The starting design is a 113-residue nanobody modelled against ribonuclease H from Anaerobutyricum, possibly a single domain of that protein. The structures and binding outcomes described here are all computed rather than measured.

Target sequence: MEVHIYIGTDSKAPRVQPRKYGYVLACTLKGKLATKQGFKETTGTYNRATLEAITEAVARVVKPSEIHIHTENVLILTMLEENLDRWEQNGYVTTKGEPVANGDLWKQLKEKAGENLLLSEPGKHEYSMWIQEQLKRVTTNC

Starting nanobody: DVQLQASGGGSVQAGGSLRLSCVASQNSIRFLSMGWYRQVPGSQRERVALILSRNIEYAGSVEGRFTISRDNAKNSIYLQMNNLKPEDSAVYYCRAARSREYWGQGTQVTVSS

Residues are numbered sequentially along each chain, not by an antibody scheme.

The nanobody sits on a largely acidic surface of strands, helices and a loop. Its Leu32 and Ala97 rest against target Leu117, while its Ser33 and Arg95 engage target Glu66 through a hydrogen bond and a salt bridge, respectively. In CDR2, Leu52 lies along target Pro64, Ser65 and Glu66, and Ser53 and Asn55 meet target Glu115. In CDR3, Arg98 pairs with target Asp85, Ser99 hydrogen-bonds to the backbone of target Glu81, and Arg100 pairs with target Glu81 and Glu82. Each design derives from, and is compared with, the best one so far, called the reference.

## Design 1: R95F and S99T

The calculation strongly disfavors R95F combined with S99T. Phenylalanine cannot replace the salt bridge to target Glu66, and threonine adds a branch beside target Glu81. No reliable pose emerges, so neither substitution can be singled out.

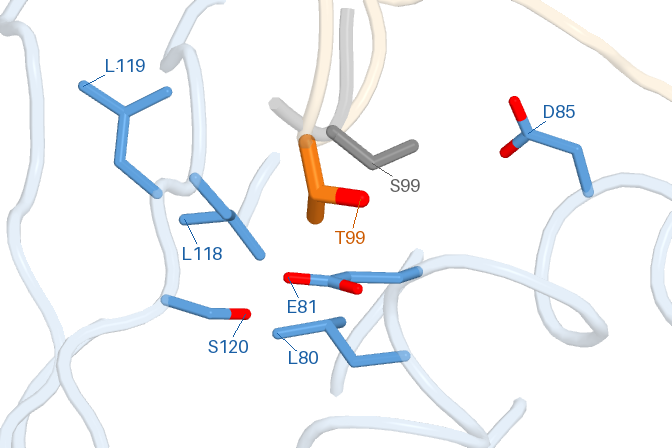
S99T near target Leu80, Glu81 and Asp85, with the old side chain gray, the new one orange and target residues blue. Only one of the repeated predictions is pictured each time, with dashes for its possible hydrogen bonds; some don't hold up in repeat predictions, and the text doesn't count them.

## Design 2: S99Y

S99Y alone is strongly favored. Whereas serine reaches only target Glu81, tyrosine packs against target Leu80, Glu81, Asp85 and Leu118 and hydrogen-bonds to Asp85. Its backbone also bonds to the backbones of target Leu118 and Ser120. Tying the helix and strand together in this way probably outweighs the loss of the salt bridge between binder Arg100 and target Glu82. This design becomes the reference.

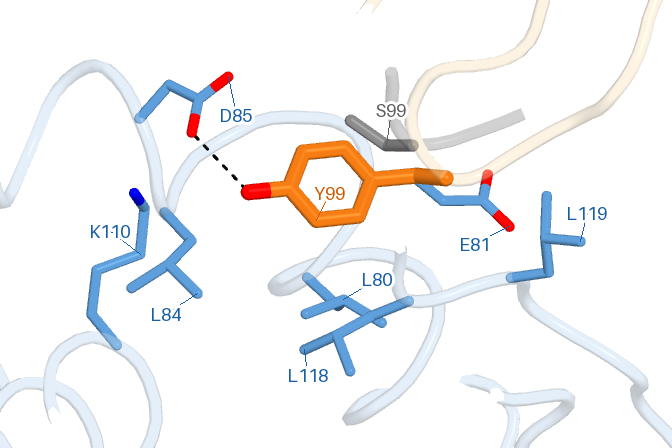
S99Y among target Leu80, Glu81, Asp85 and Leu118.

## Design 3: L32Q

With L32Q, the calculated outcome is essentially unchanged. Glutamine retains the packing against target Leu117 and adds hydrogen bonds to the backbones of target Glu115 and Asn116. Binder Ser53 exchanges its packing on Glu115 for a backbone hydrogen bond, and binder Leu52 leaves target Pro64. Gains and losses may cancel, and the reference keeps leucine.

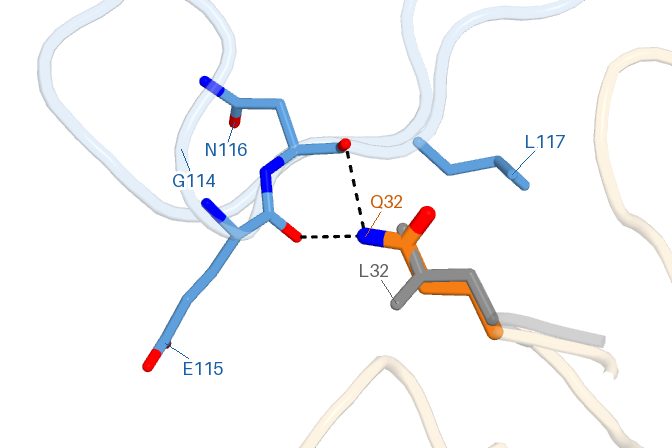
L32Q beside target Glu115, Asn116 and Leu117.

## Design 4: N55Y and Y99T

Together, N55Y and Y99T are strongly disfavored. In the reference, binder Asn55 only grazes target Pro64 and Glu115, whereas Tyr99 is extensively engaged. Losing that ring is the likelier cause, although the variant cannot be placed with confidence.

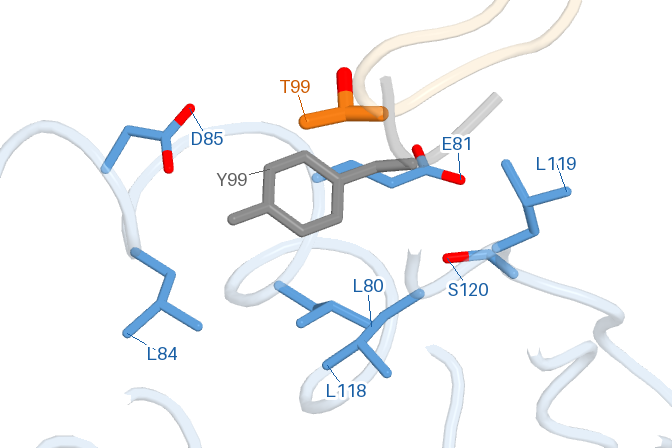
Y99T with target Leu80, Glu81, Asp85 and Leu118.

## Design 5: L50D and R95P

Pairing L50D with R95P is heavily disfavored by the calculation. Aspartate puts a negative charge where leucine brushes target Glu66, while proline removes the salt bridge to that glutamate and constrains the backbone. Either could be harmful, and there is no dependable pose to distinguish them.

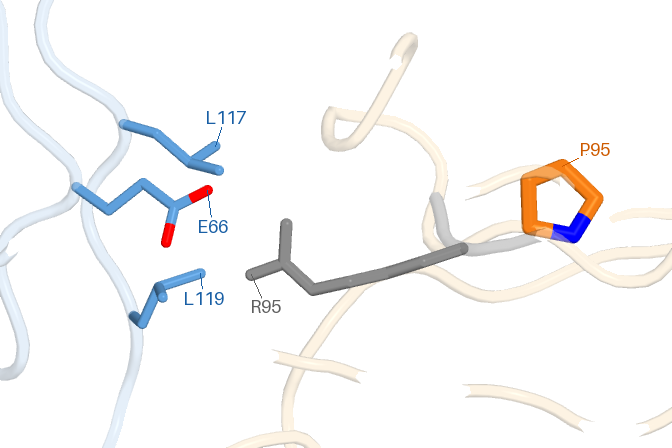
R95P near target Glu66, Leu117 and Leu119.

## Design 6: L52F and Y99P

The design carrying L52F and Y99P is strongly disfavored. Its placement is uncertain, but proline lacks both tyrosine's aromatic ring and the backbone NH available for pairing with the target strand. Phenylalanine may also crowd the target's Pro64 to Glu66 segment, where leucine fits.

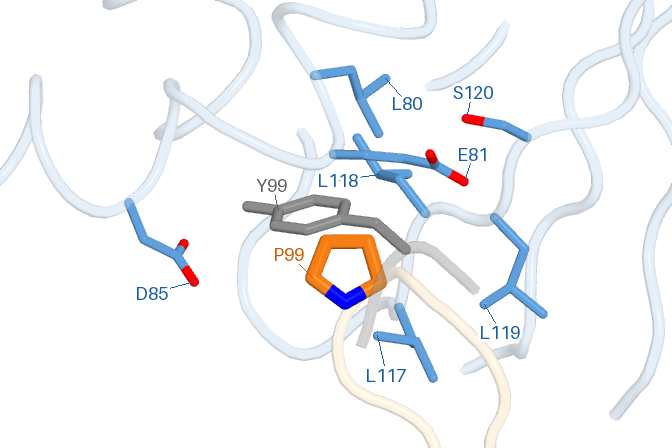
Y99P beside target Glu81, Asp85, Leu118 and Ser120.

## Design 7: R95F and R100N

R95F with R100N is disfavored by a wide margin. The two arginines form salt bridges to target Glu66 and Glu81, respectively, and both replacements are neutral. Poorer charge complementarity may explain why no convincing complex is predicted.

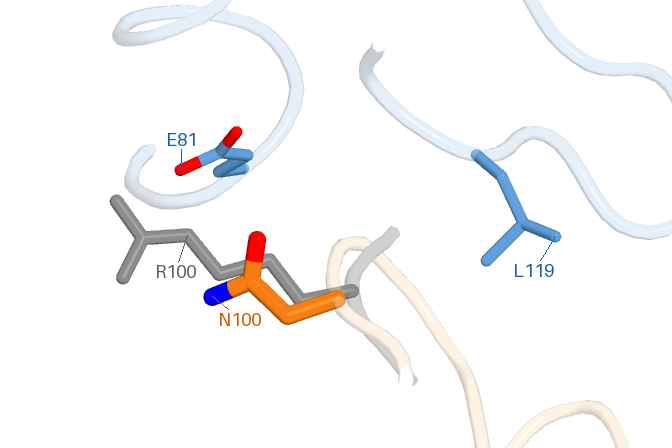
R100N laid onto the reference pose, near target Glu81 and Leu119.

## Design 8: L32M and R95F

When L32M accompanies R95F, the design is heavily disfavored. Methionine could plausibly preserve leucine's hydrophobic contact with target Leu117, but the binder finds no trustworthy pose. The two earlier designs containing R95F share this result, which implicates the loss of arginine beside target Glu66 without isolating it.

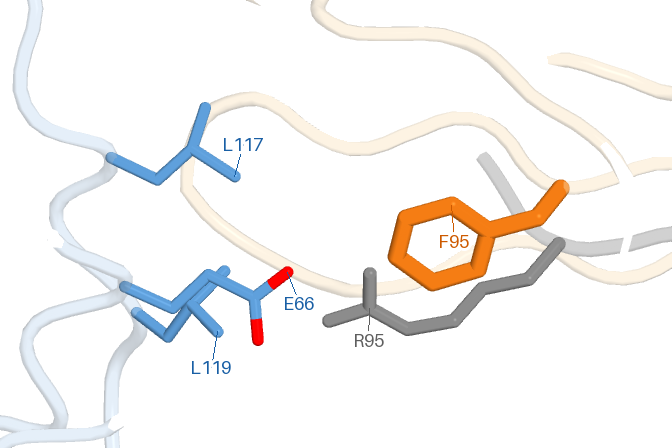
R95F with target Glu66, Leu117 and Leu119.

## Design 9: S53N

S53N is neither favored nor disfavored. Asparagine keeps serine's packing against target Glu115 and adds a hydrogen bond to it, perhaps gaining little over the bonds both groups could make with water. The reference retains serine.

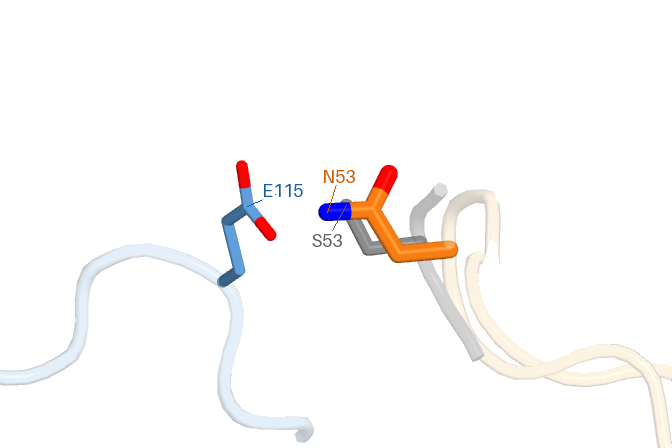
S53N next to target Glu115.

## Design 10: S33N

The single substitution S33N is strongly disfavored. Serine's hydrogen bond to target Glu66 gives way to packing against target Leu117. Binder Leu32 loses its own contact with Leu117 and binder Leu52 leaves Glu66, although binder Glu101 now touches target Leu119. The larger side chain appears to displace its neighbours.

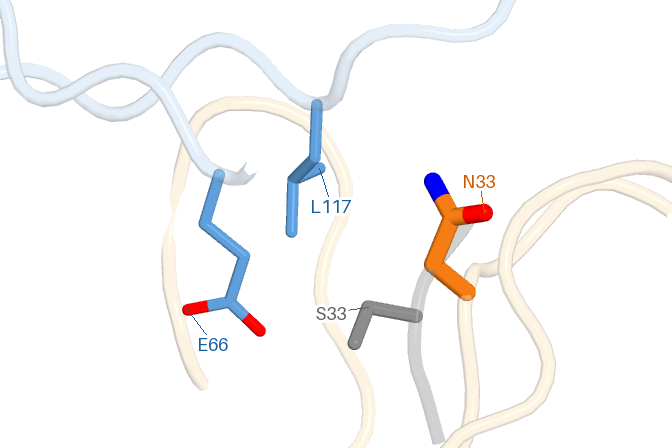
S33N with target Glu66 and Leu117.

## Design 11: R95N

On its own, R95N is disfavored. The salt bridge to target Glu66 disappears, and asparagine makes no lasting contact. Binder Ser33 loses its bond to Glu66 and binder Leu52 leaves target Pro64 and Ser65, both settling against target Leu117. The arginine thus seems to position this part of the interface as well as supplying charge.

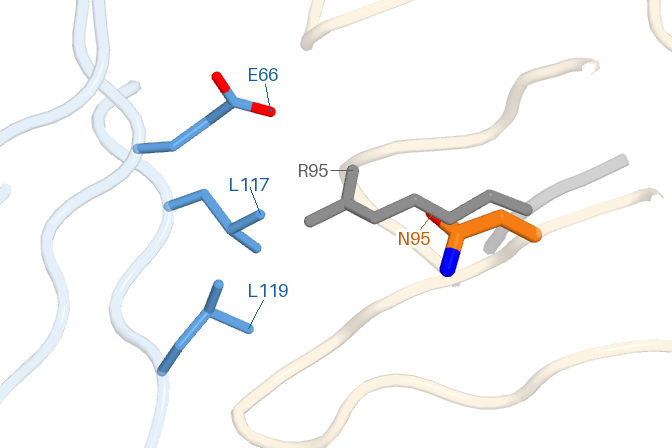
R95N near target Glu66, Leu117 and Leu119.

## Design 12: R54Q and Y99R

Combining R54Q and Y99R gives a strongly disfavored design. Binder Arg54 only skims target Glu115, so suspicion falls mainly on position 99, though no reliable pose confirms this. Despite the nearby acids, a flexible arginine probably cannot reproduce the ring's packing against target Leu80 and Leu118.

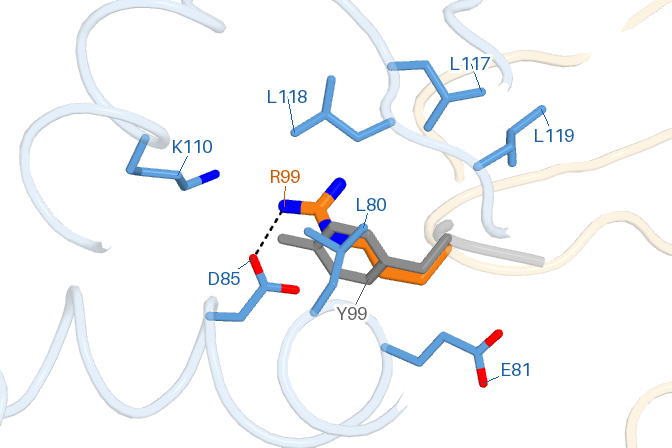
Y99R among target Leu80, Asp85, Lys110 and Leu118.

## Design 13: L32Q and S53N

Introduced together, L32Q and S53N are favored by the calculation. Binder Gln32 keeps the packing against target Leu117 and bonds to the backbone of target Asn116. Binder Asn53 bonds to the backbone of target Glu115, where serine only packed. Meanwhile, binder Leu52 loosens from target Pro64, Ser65 and Glu66. Since neither substitution helps alone, the two amides may cooperate in holding the target loop. Both join Tyr99 in the new reference.

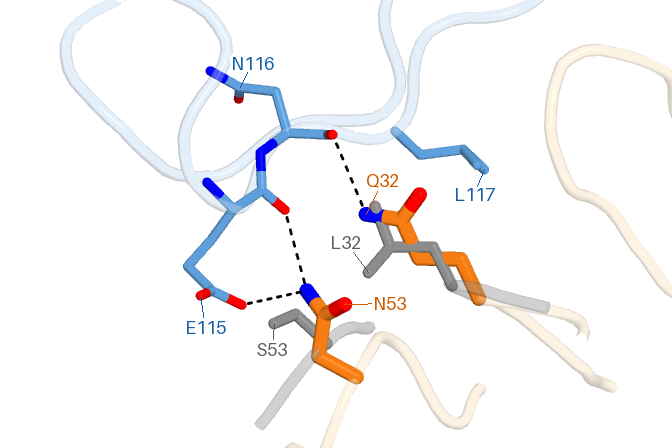
L32Q and S53N beside target Glu115, Asn116 and Leu117.

## Design 14: S33A and Y99S

S33A with Y99S is strongly disfavored by the calculation. In the reference, binder Ser33 makes only glancing contact with target Glu66 and Leu117, and alanine does the same. Serine at position 99 falls back on target Glu81 alone, giving up tyrosine's wider packing and strand pairing, which seems the more consequential change.

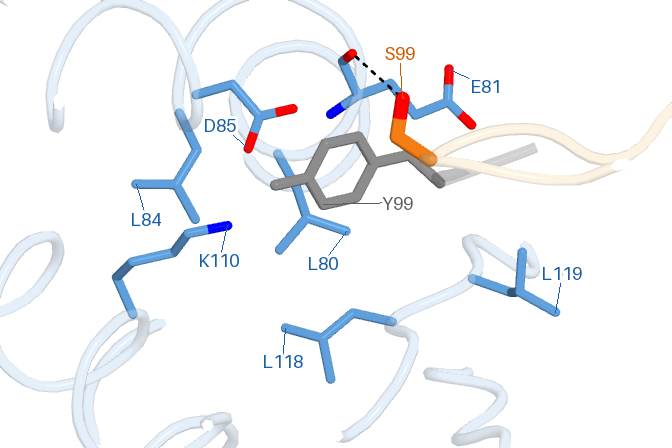
Y99S near target Leu80, Glu81, Asp85 and Leu118.

## Design 15: N53D and Y99L

N53D together with Y99L is heavily disfavored. Aspartate replaces a hydrogen-bond donor with a negative charge beside target Glu115. Leucine is hydrophobic but lacks tyrosine's flat ring and its hydroxyl for target Asp85. With the pose unresolved, either explanation remains possible.

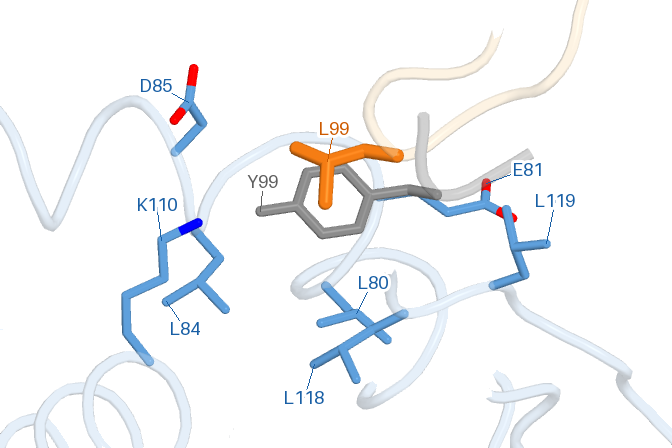
Y99L with target Leu80, Leu84, Asp85 and Leu118.

## Design 16: Y99S

Y99S by itself is strongly disfavored. Serine again contacts only target Glu81. Binder Ala97 also leaves target Leu117, and the binder's framework Arg47 loses a salt bridge that it makes with target Glu66 in the reference. Removing tyrosine therefore suffices for a large loss in predicted binding, without S33A.

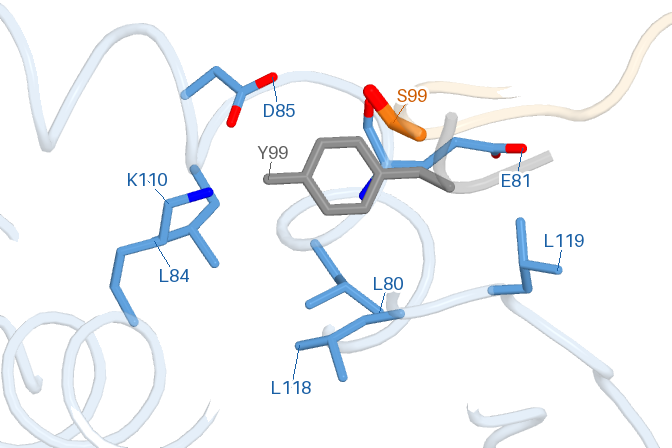
Y99S beside target Glu81, Asp85, Lys110 and Leu118.

## Design 17: S28D

S28D leaves the calculated outcome about the same. Neither serine nor aspartate makes a persistent target contact from this CDR1 position, so the added charge is presumably too distant to matter. The substitution is not retained.

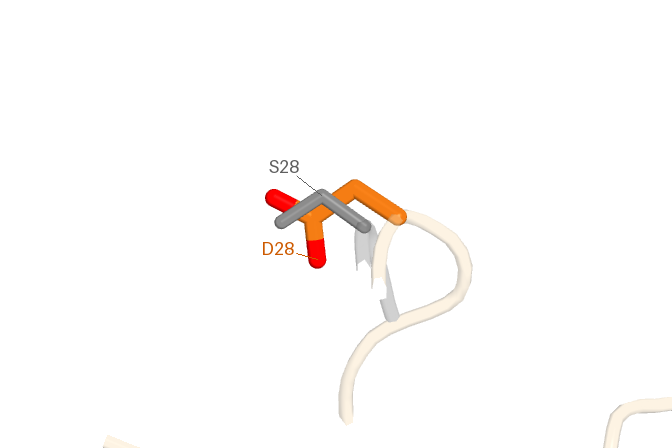
S28D, with no target residue close enough to be drawn.

## Design 18: L50K and L52M

L50K and L52M are jointly favored. Both leucines make only marginal contact in the reference. Binder Lys50 now forms a salt bridge with target Glu66, replacing the one from binder Arg47, and binder Met52 packs against target Leu117. Binder Gln32 also gains a bond to the backbone of target Glu115. Charge pairing and packing may both contribute, but their shares cannot be separated. Both substitutions are kept.

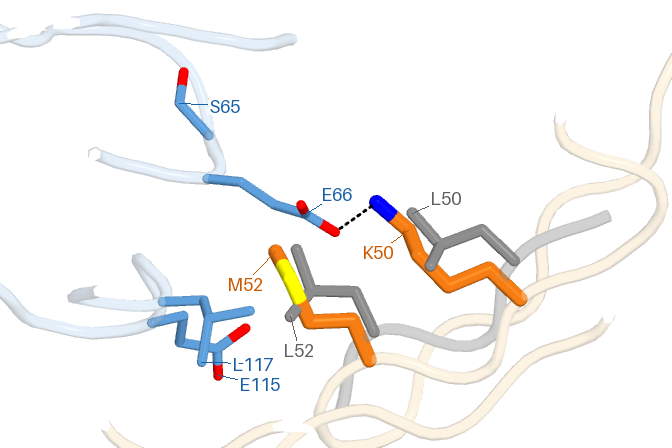
L50K and L52M near target Ser65, Glu66, Glu115 and Leu117.

## The resulting interface

Design 18 is the best overall. It carries L32Q, L50K, L52M, S53N and S99Y, is strongly favored over the start, and has a confidently predicted interface.

Final nanobody: DVQLQASGGGSVQAGGSLRLSCVASQNSIRFQSMGWYRQVPGSQRERVAKIMNRNIEYAGSVEGRFTISRDNAKNSIYLQMNNLKPEDSAVYYCRAARYREYWGQGTQVTVSS

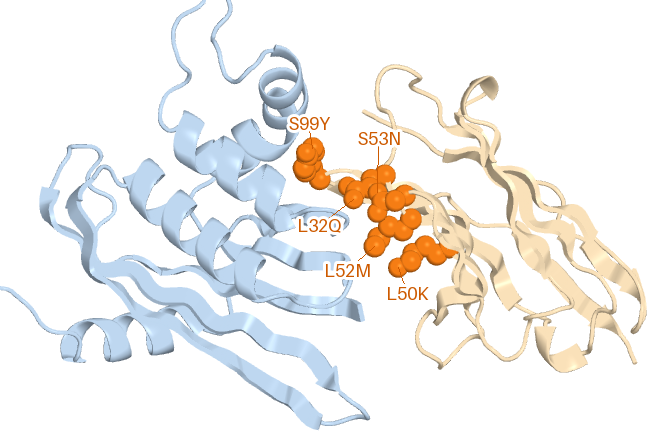
The whole final complex, with the target pale blue, the binder pale orange and side chains that differ from the start as orange spheres.

Above all, the predictions favor tyrosine at binder position 99, where it packs between the target's helix and strand, bonds to target Asp85 and pairs its backbone with the strand. They also favor positive side chains facing the target's acids: Arg95 and Lys50 at target Glu66, Arg98 at target Asp85, and Arg100 at target Glu81, although only Arg95 is tested alone. Amides at binder positions 32 and 53 help as a pair, apparently by holding the target's loop backbone, while binder Gln32, Met52 and Ala97 cover target Leu117. Like charges remain close between binder Arg98 and target Lys110, and between binder Glu101 and target Glu121, with untested consequences.

The predictions argue against replacing binder Tyr99 or Arg95 and against enlarging binder Ser33 to asparagine. Less certainly, because the evidence comes from paired substitutions, they also discourage placing acidic side chains beside target Glu66 or Glu115.